The binder covers a mostly helical surface of a phage tail protein from Hyphomicrobiales, where leucines and valines lie among acidic side chains, lysines and asparagines.

Target sequence: MDLLTLQPNTITLDLKHPATGENLGVTVELRSLESDEVKAVERQLKNKALKGGRNTVTAEKIDDNTIALLSAAIVSWTFSGDANLGGDKKPACTEANKRKLLAVPALAKQIDVALGDEAAFFALSETA

Starting nanobody (VHH): QLQLVESGGGLVQPGGSLRLSCEASGSLSSFKTLAWYRQAPGKQRELVAWILSDIETNYADSVKGRFTISRDNAKNTVYLQMNSLRPEDTAIYYCAASVRLGGDRYDHWGKGTPVTVSS

Predicted starting complex, target first:
């Protein structure tokens, strides 16, 4: 294997209802937190983070920097069935719409958990 | 598994300073959130300070301006600089780490280092 070709893939995540485990009809394509795109956002946030302490104080609030990093990891998404974002059944995957979705703690948590499994982004091929 | 070992605790007079270290057995670079918690006798464990990647630091109101959390990824170490110590800072201090961006759950914990602030 040429080690210089070892790069993370994207993965897909089906968002699920937190109580029932049923698919919500939203599939999100994610890039690794170690990807160049996410690292670029980390650098931007580091350069701005001179104040410190802008952060969540309750379980219902997600830290703004956490949302920015989660948003940077979302590549695309597909809404199907009755799934919608505030009535929009085909929301474009824009920063504004990503932040609306990520403002829902149960959905943000699923994405956060999926991103924590770095090995998933290096799926091995098998010759069948 | 990642192992976390705290050190630097001890007995100190009010107004004094201590620097706690938390050395990891492996790379911290993949751990997105790092924290210090403390637990005083008979009390629940409480968050003292929290760091998101290399981006931001957060502190409990009771320690703001006196304590500083930092990380050194080259040394795989997290620090807590504690200045202007008070008797109410007496507790066992625990280092914690998570791969998740949310600071609501930590999967790796040290065994703790005791800090006593007393005359």
């Amino acid at each position: 294997m040429d080690l210089l070709t070892l790069q993370p893939n994207t993965i897909t995540l089906d968002l699920k209802h937190p109580a029932t485990g049923e698919n919500l009809g939203v599939t999100v394509e994610l890039r690794s937190l170690e990807s160049d795109e996410v690292k670029a956002v980390e650098r931007q946030l580091k350069n701005k983070a001179l104040k410190g302490g802008r952060n969540t104080v309750t379980a219902e609030k997600i830290d703004d920097n956490t949302i920015a990093l989660l948003s940077a990891a979302i590549v695309s998404w597909t809404f199907s069935g009755d799934a919608n974002l505030g009535g929009d059944k085909k929301p474009a995957c824009t920063e504004a719409n990503k932040r609306k979705l990520l403002a829902v703690p149960a959905l943000a948590k699923q994405i956060d958990v999926a991103l924590g499994d770095e090995a998933a982004f290096f799926a091995l091929s098998e010759t069948a | 598994q990642l192992q976390l070992v705290e050190s630097g605790g001890g007995l100190v007079q009010p107004g004094g300073s201590l620097r706690l270290s938390c050395e990891a057995s492996g790379s911290l670079s993949s751990f997105k959130t790092l924290a210090w918690y403390r637990q005083a006798p008979g009390k629940q464990r409480e968050l003292v300070a929290w760091i998101l990647s290399d981006i931001e630091t957060n502190y409990a109101d009771s320690v703001k301006g006196r304590f500083t959390i930092s990380r050194d990824n080259a040394k795989n170490t997290v620090y807590l600089q504690m200045n202007s110590l008070r008797p109410e800072d007496t507790a066992i201090y625990y280092c914690a780490a998570s791969v998740r961006l949310g600071g609501d759950r930590y999967d790796h914990w040290g065994k703790g280092t005791p800090v006593t602030v007393s005359s």

All structures and binding outcomes here are computed, not measured. Numbering runs sequentially along each chain and follows no antibody scheme.

## Step 1: Ile55Tyr/Glu56His/Gly102His

After Ile55Tyr/Glu56His/Gly102His, the binder is predicted to hold the target more loosely than the starting design does. Originally, in CDR2, Ile55 rests against target Glu42, Leu45, Asn65 and Leu69, and Glu56 hydrogen-bonds to target Asn65. The variant cannot be placed reliably, so its contacts are unknown. The start remains the working design.

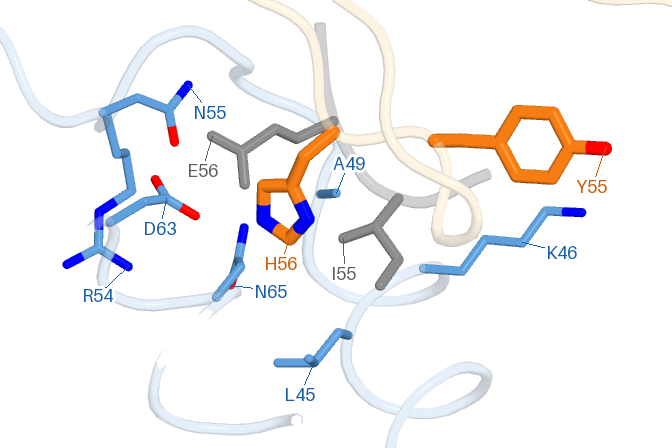
Glu56His and Ile55Tyr overlaid on the earlier pose, with old side chains gray, new ones orange and target residues, including Leu45, Asp63 and Asn65, blue. Only one of the repeated predictions is pictured each time, with dashes for its possible hydrogen bonds; the text follows the consensus of the predictions, so the two can differ.

## Step 2: Leu52Asn/Asp54Asn/Leu101Phe

The Leu52Asn/Asp54Asn/Leu101Phe variant is assessed here, and its predicted binding is far weaker. Binder Leu52 originally meets target Asn65 and Leu69, while Leu101, in CDR3, nestles among target Leu33, Leu69 and Leu70. Added polarity or bulk may spoil this packing, but no dependable pose emerges. The edits are dropped.

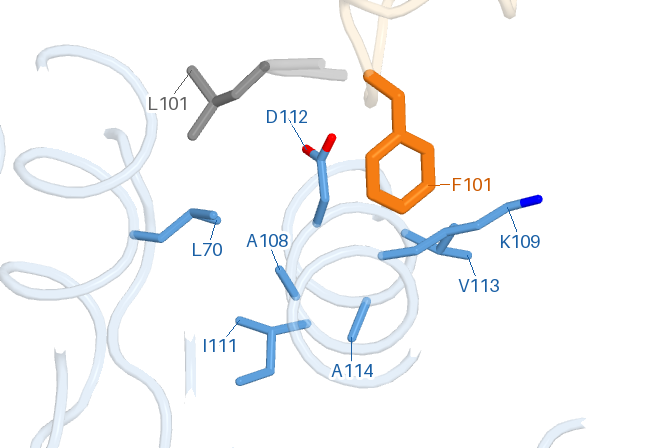
Leu101Phe overlaid on the earlier pose, near target Leu70, Asp112 and Val113.

## Step 3: Ser30Arg/Ser53Leu/Gly102Ser

When Ser30Arg/Ser53Leu/Gly102Ser is modeled, the complex is stabilized. Binder position 53 trades a hydrogen bond to target Glu42 for packing against it. Ser102 keeps the backbone hydrogen bond to target Asp112 and adds one through its side chain, while Arg30, in CDR1, makes no lasting contact. Binder Asp54 also gains a salt bridge to target Lys46. No edit can be credited alone, and all enter the working design.

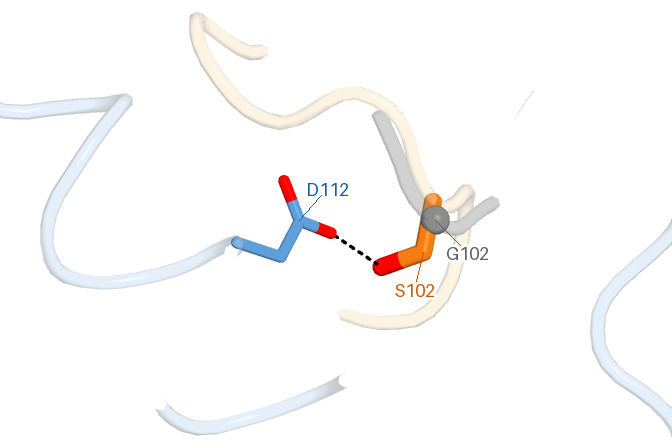
Gly102Ser beside target Asp112.

## Step 4: Leu53Ser/Asp54Leu/Asp104Asn

The Leu53Ser/Asp54Leu/Asp104Asn variant's predicted grip is looser than before. Ser53 recovers its hydrogen bond to target Glu42, but Leu54 only grazes target Lys46, and Asn104 loses a faint contact with target Lys109. Losing the Lys46 salt bridge is a plausible cause. The edits are discarded.

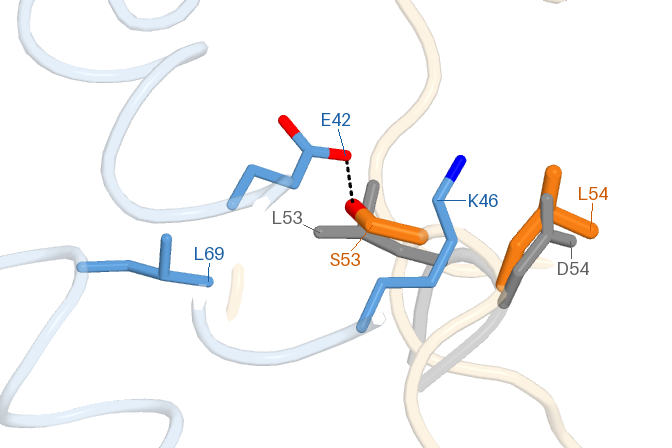
Asp54Leu and Leu53Ser with target Glu42, Lys46 and Leu69.

## Step 5: Leu52Val/Glu56Arg/Asp104Gly

After Leu52Val/Glu56Arg/Asp104Gly, the binder is expected to hold on far more loosely. Arg56 removes a negative charge near target Asp63 but forfeits the hydrogen bond to target Asn65. Val52 merely brushes target Thr66, Gly104 has no steady partner, and the pose shifts. Any relief from repulsion seems outweighed, and the working design stands.

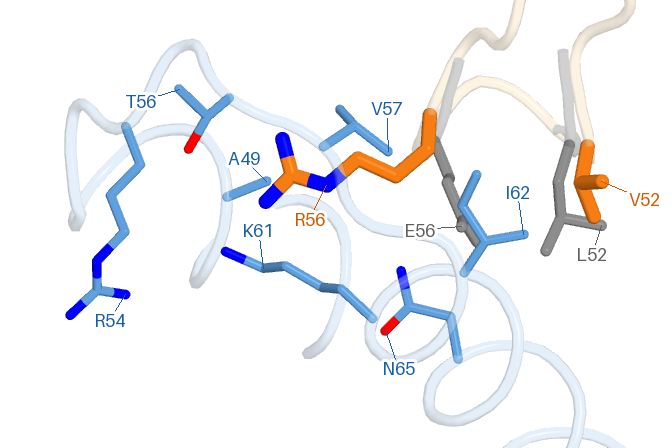
Glu56Arg and Leu52Val near target Ala49, Arg54 and Asn65.

## Step 6: Phe31Tyr/Asp54Glu/Thr57Asp

For Phe31Tyr/Asp54Glu/Thr57Asp, computed binding is stronger than the working design's. Glu54 preserves the salt bridge to target Lys46, Asp57 lightly touches target Val57, and position 31 still lacks a steady contact. These small differences do not explain the gain. All three edits are carried forward.

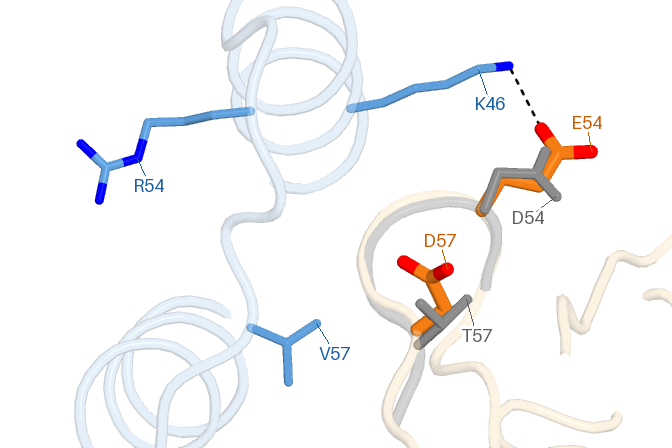
Asp54Glu and Thr57Asp with target Lys46, Arg54 and Val57.

## Step 7: Gly103Pro

Modeling Gly103Pro stabilizes the complex. The glycine has no steady contact, the proline only skims target Asp112, and binder Ser102 loses its side-chain hydrogen bond. The benefit may instead come from proline stiffening CDR3 in a suitable shape. The edit is kept.

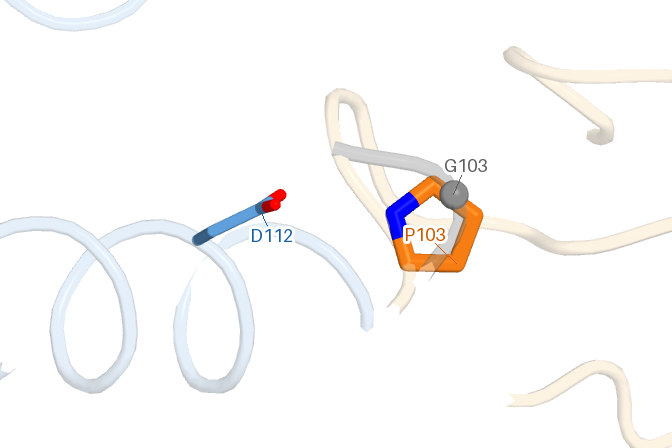
Gly103Pro beside target Asp112.

## Step 8: Ile55Pro

The Ile55Pro variant's computed grip is far looser. Packing against target Leu45, Lys46 and Asn65 disappears at this position, and binder Glu54 loses its salt bridge. Proline probably lacks the reach and may distort CDR2. Ile55 stays.

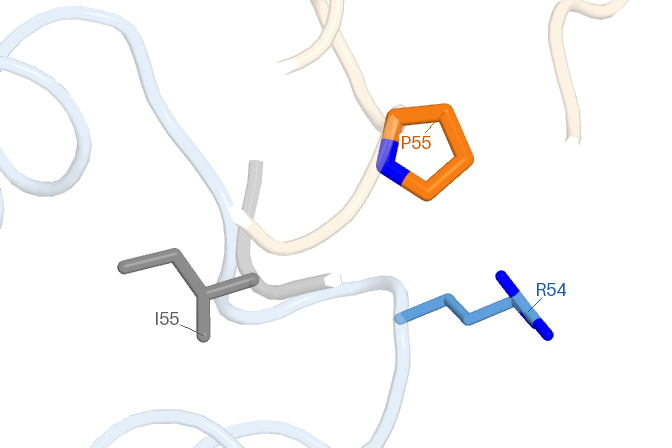
Ile55Pro near target Arg54, with the old binder overlaid on the new pose.

## Step 9: Glu54Asp

After Glu54Asp, the binder is predicted to hold on about as tightly. The shorter acid still pairs with target Lys46, although it sits near the like-charged target Glu42. Either length seems to serve, suggesting that the gain in step 6 owes more to its other edits. Glu54 is retained.

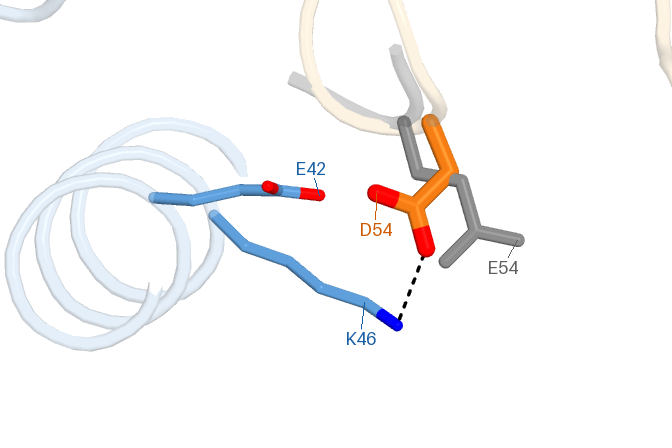
Glu54Asp with target Glu42 and Lys46.

## Step 10: Arg100Asp

With Arg100Asp, predicted binding is weaker. The arginine, in CDR3, lies against target Asp112 and Val113 and forms a salt bridge with the former. Aspartate loses the valine contact and turns attraction into repulsion, which likely explains the result. Arg100 stays.

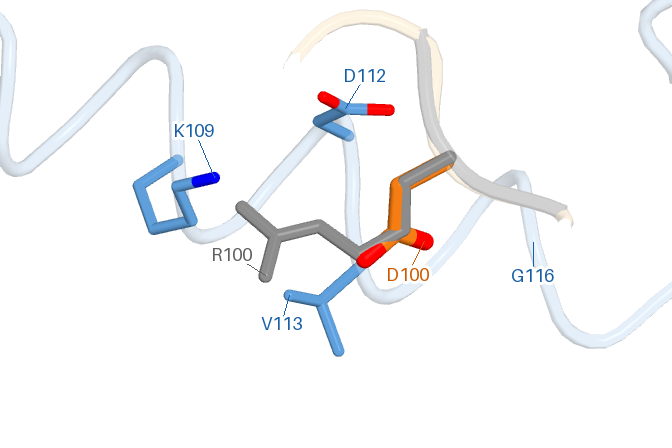
Arg100Asp near target Asp112 and Val113.

## Step 11: Leu53Arg/Val99Ser/Asp104Ala

When Leu53Arg/Val99Ser/Asp104Ala is modeled, the complex is greatly destabilized. Arg53 forms salt bridges with target Glu34 and Glu42, but binder Lys32 loses its own to Glu34. Ser99 retains little of valine's contact with target Gly116, and Ala104 removes the working design's salt bridge to target Lys109. The new charge pairs apparently cannot repay these losses, and the edits are dropped.

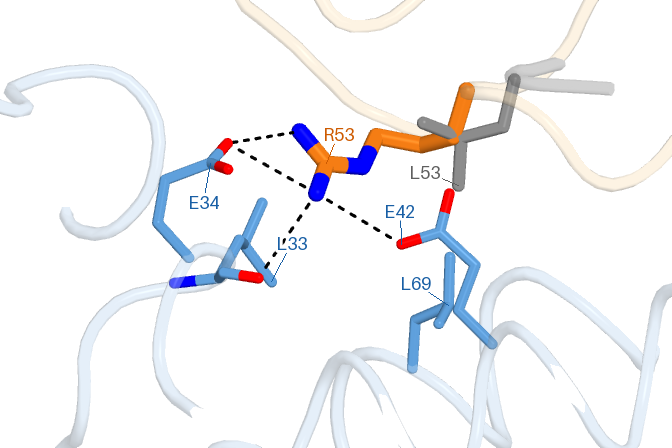
Leu53Arg with target Leu33, Glu34, Glu42 and Leu69.

## Step 12: Leu101Gln

The Leu101Gln variant's predicted grip is much looser. Leucine fits against target Leu33, Leu69 and Leu70, whereas glutamine yields no trustworthy pose. A polar amide is presumably costly to bury among these hydrocarbon side chains. Leu101 remains.

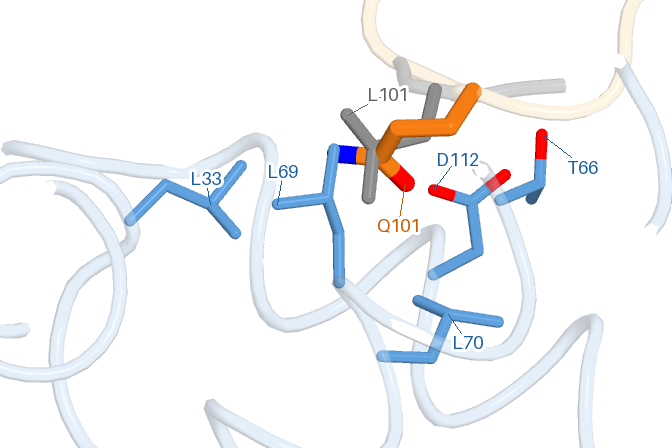
Leu101Gln with target Leu33, Leu69, Leu70 and Asp112.

## Step 13: Arg30His/Arg100His/Pro103Tyr

After Arg30His/Arg100His/Pro103Tyr, the modeled binder holds on more loosely. His100 keeps its packing but swaps the salt bridge with target Asp112 for a hydrogen bond to that residue's backbone. Tyr103 bonds to the backbone of target Ala59, position 30 stays unengaged, and binder Asp104 loses its salt bridge. Lost charge pairing or loop stiffness could be responsible. No edit is kept.

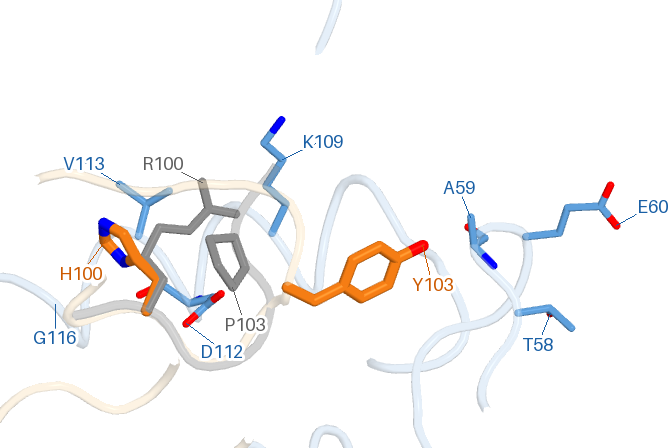
Arg100His and Pro103Tyr near target Ala59, Lys109 and Asp112.

## Step 14: Glu56Asn/Arg100Tyr/Asp104Glu

For Glu56Asn/Arg100Tyr/Asp104Glu, computed binding is weaker. Asn56 hydrogen-bonds to target Asp63 and Asn65, Glu104 maintains the pairing with target Lys109, and Tyr100 spreads over target Asp112, Val113 and Gly116. These contacts look favorable, so the missing Arg100 salt bridge is a reasonable suspect. The working design is unchanged.

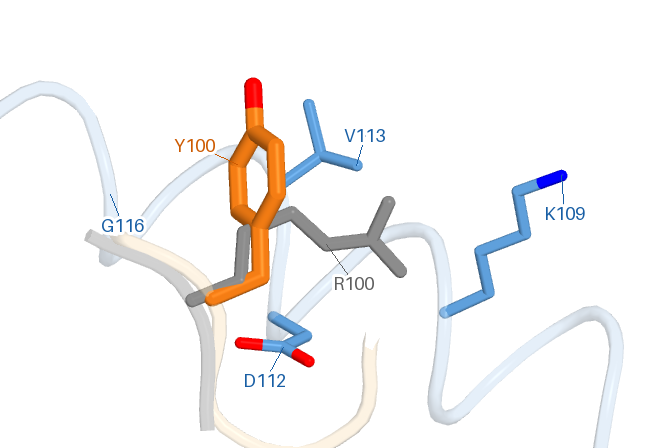
Arg100Tyr near target Asp112, Val113 and Gly116.

## Step 15: Leu53Phe

Modeling Leu53Phe destabilizes the complex. The ring keeps leucine's contact with target Glu42 and also reaches target Leu69. The contacts do not account for the decline, though a rigid ring may fit less comfortably. Leu53 stays.

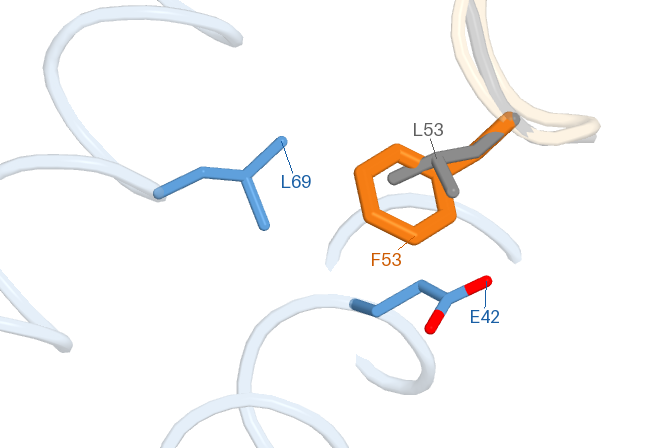
Leu53Phe with target Glu42 and Leu69.

## Step 16: Ile55Gln

The Ile55Gln variant's expected grip is far looser. Isoleucine's packing gives way to glancing contacts with target Glu42, Leu45 and Lys46, and binder Lys32 and Glu54 lose their salt bridges. Together with the proline result, this suggests that isoleucine's nonpolar bulk seats the surrounding interface. The edit is discarded.

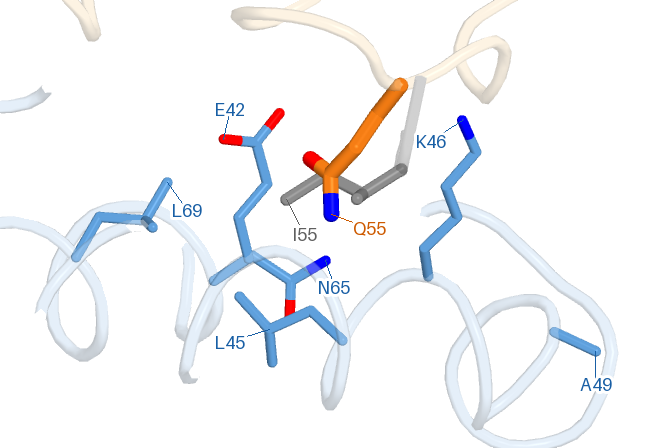
Ile55Gln near target Glu42, Leu45, Lys46 and Asn65.

## Step 17: Lys32Asn/Leu101Val/Ser102Arg

After Lys32Asn/Leu101Val/Ser102Arg, the binder is predicted to hold on far more loosely. Asn32 gives up the salt bridge to target Glu34, and the shorter Val101 meets target Thr66 instead of the leucine cluster. Arg102 gains a salt bridge to target Asp63, apparently too little to compensate. The edits are dropped.

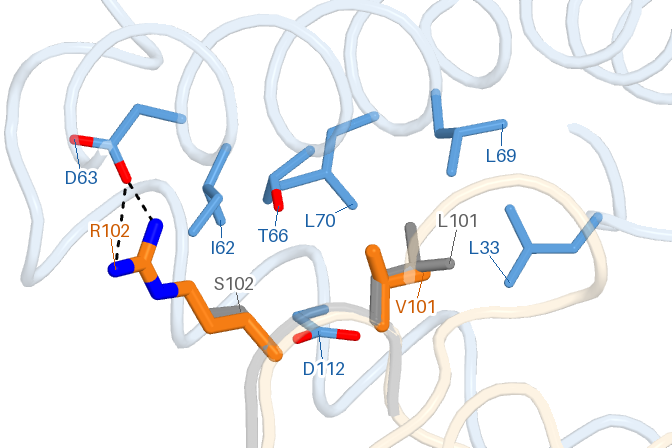
Leu101Val and Ser102Arg near target Leu33, Asp63, Thr66, Leu69 and Leu70.

## What the predictions favor

The best design overall carries Ser30Arg/Phe31Tyr/Ser53Leu/Asp54Glu/Thr57Asp/Gly102Ser/Gly103Pro and is predicted to bind far more strongly than the start.

Final sequence: QLQLVESGGGLVQPGGSLRLSCEASGSLSRYKTLAWYRQAPGKQRELVAWILLEIEDNYADSVKGRFTISRDNAKNTVYLQMNSLRPEDTAIYYCAASVRLSPDRYDHWGKGTPVTVSS

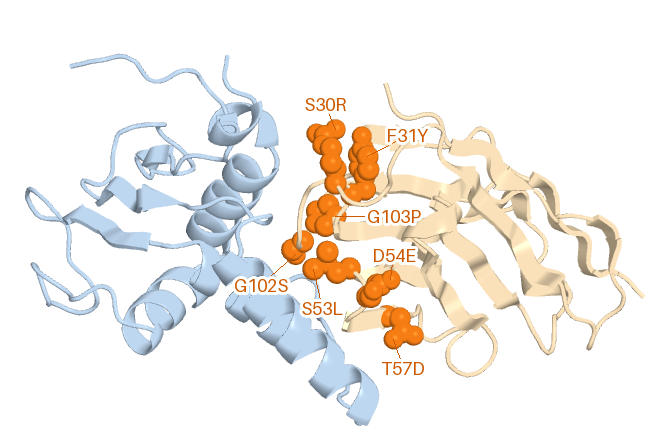
The final complex, with the target pale blue, the binder pale orange and side chains that differ from the start as orange spheres.

The predictions favor two aliphatic anchors on the binder: Ile55 against target Leu45, Lys46 and Asn65, and Leu101 against target Leu33, Leu69 and Leu70. Around them they favor complementary charges, most clearly Arg100 for target Asp112, along with either acid at 54 for target Lys46. Combined edits also point to Lys32 for target Glu34 and an acid at 104 for target Lys109. Proline is preferred to glycine at binder position 103, and leucine to phenylalanine at 53.

They disfavor glutamine at either anchor, proline at 55 and an acid at 100. Variants that gain new salt bridges while giving up established packing and charge pairs are also predicted to bind much more weakly.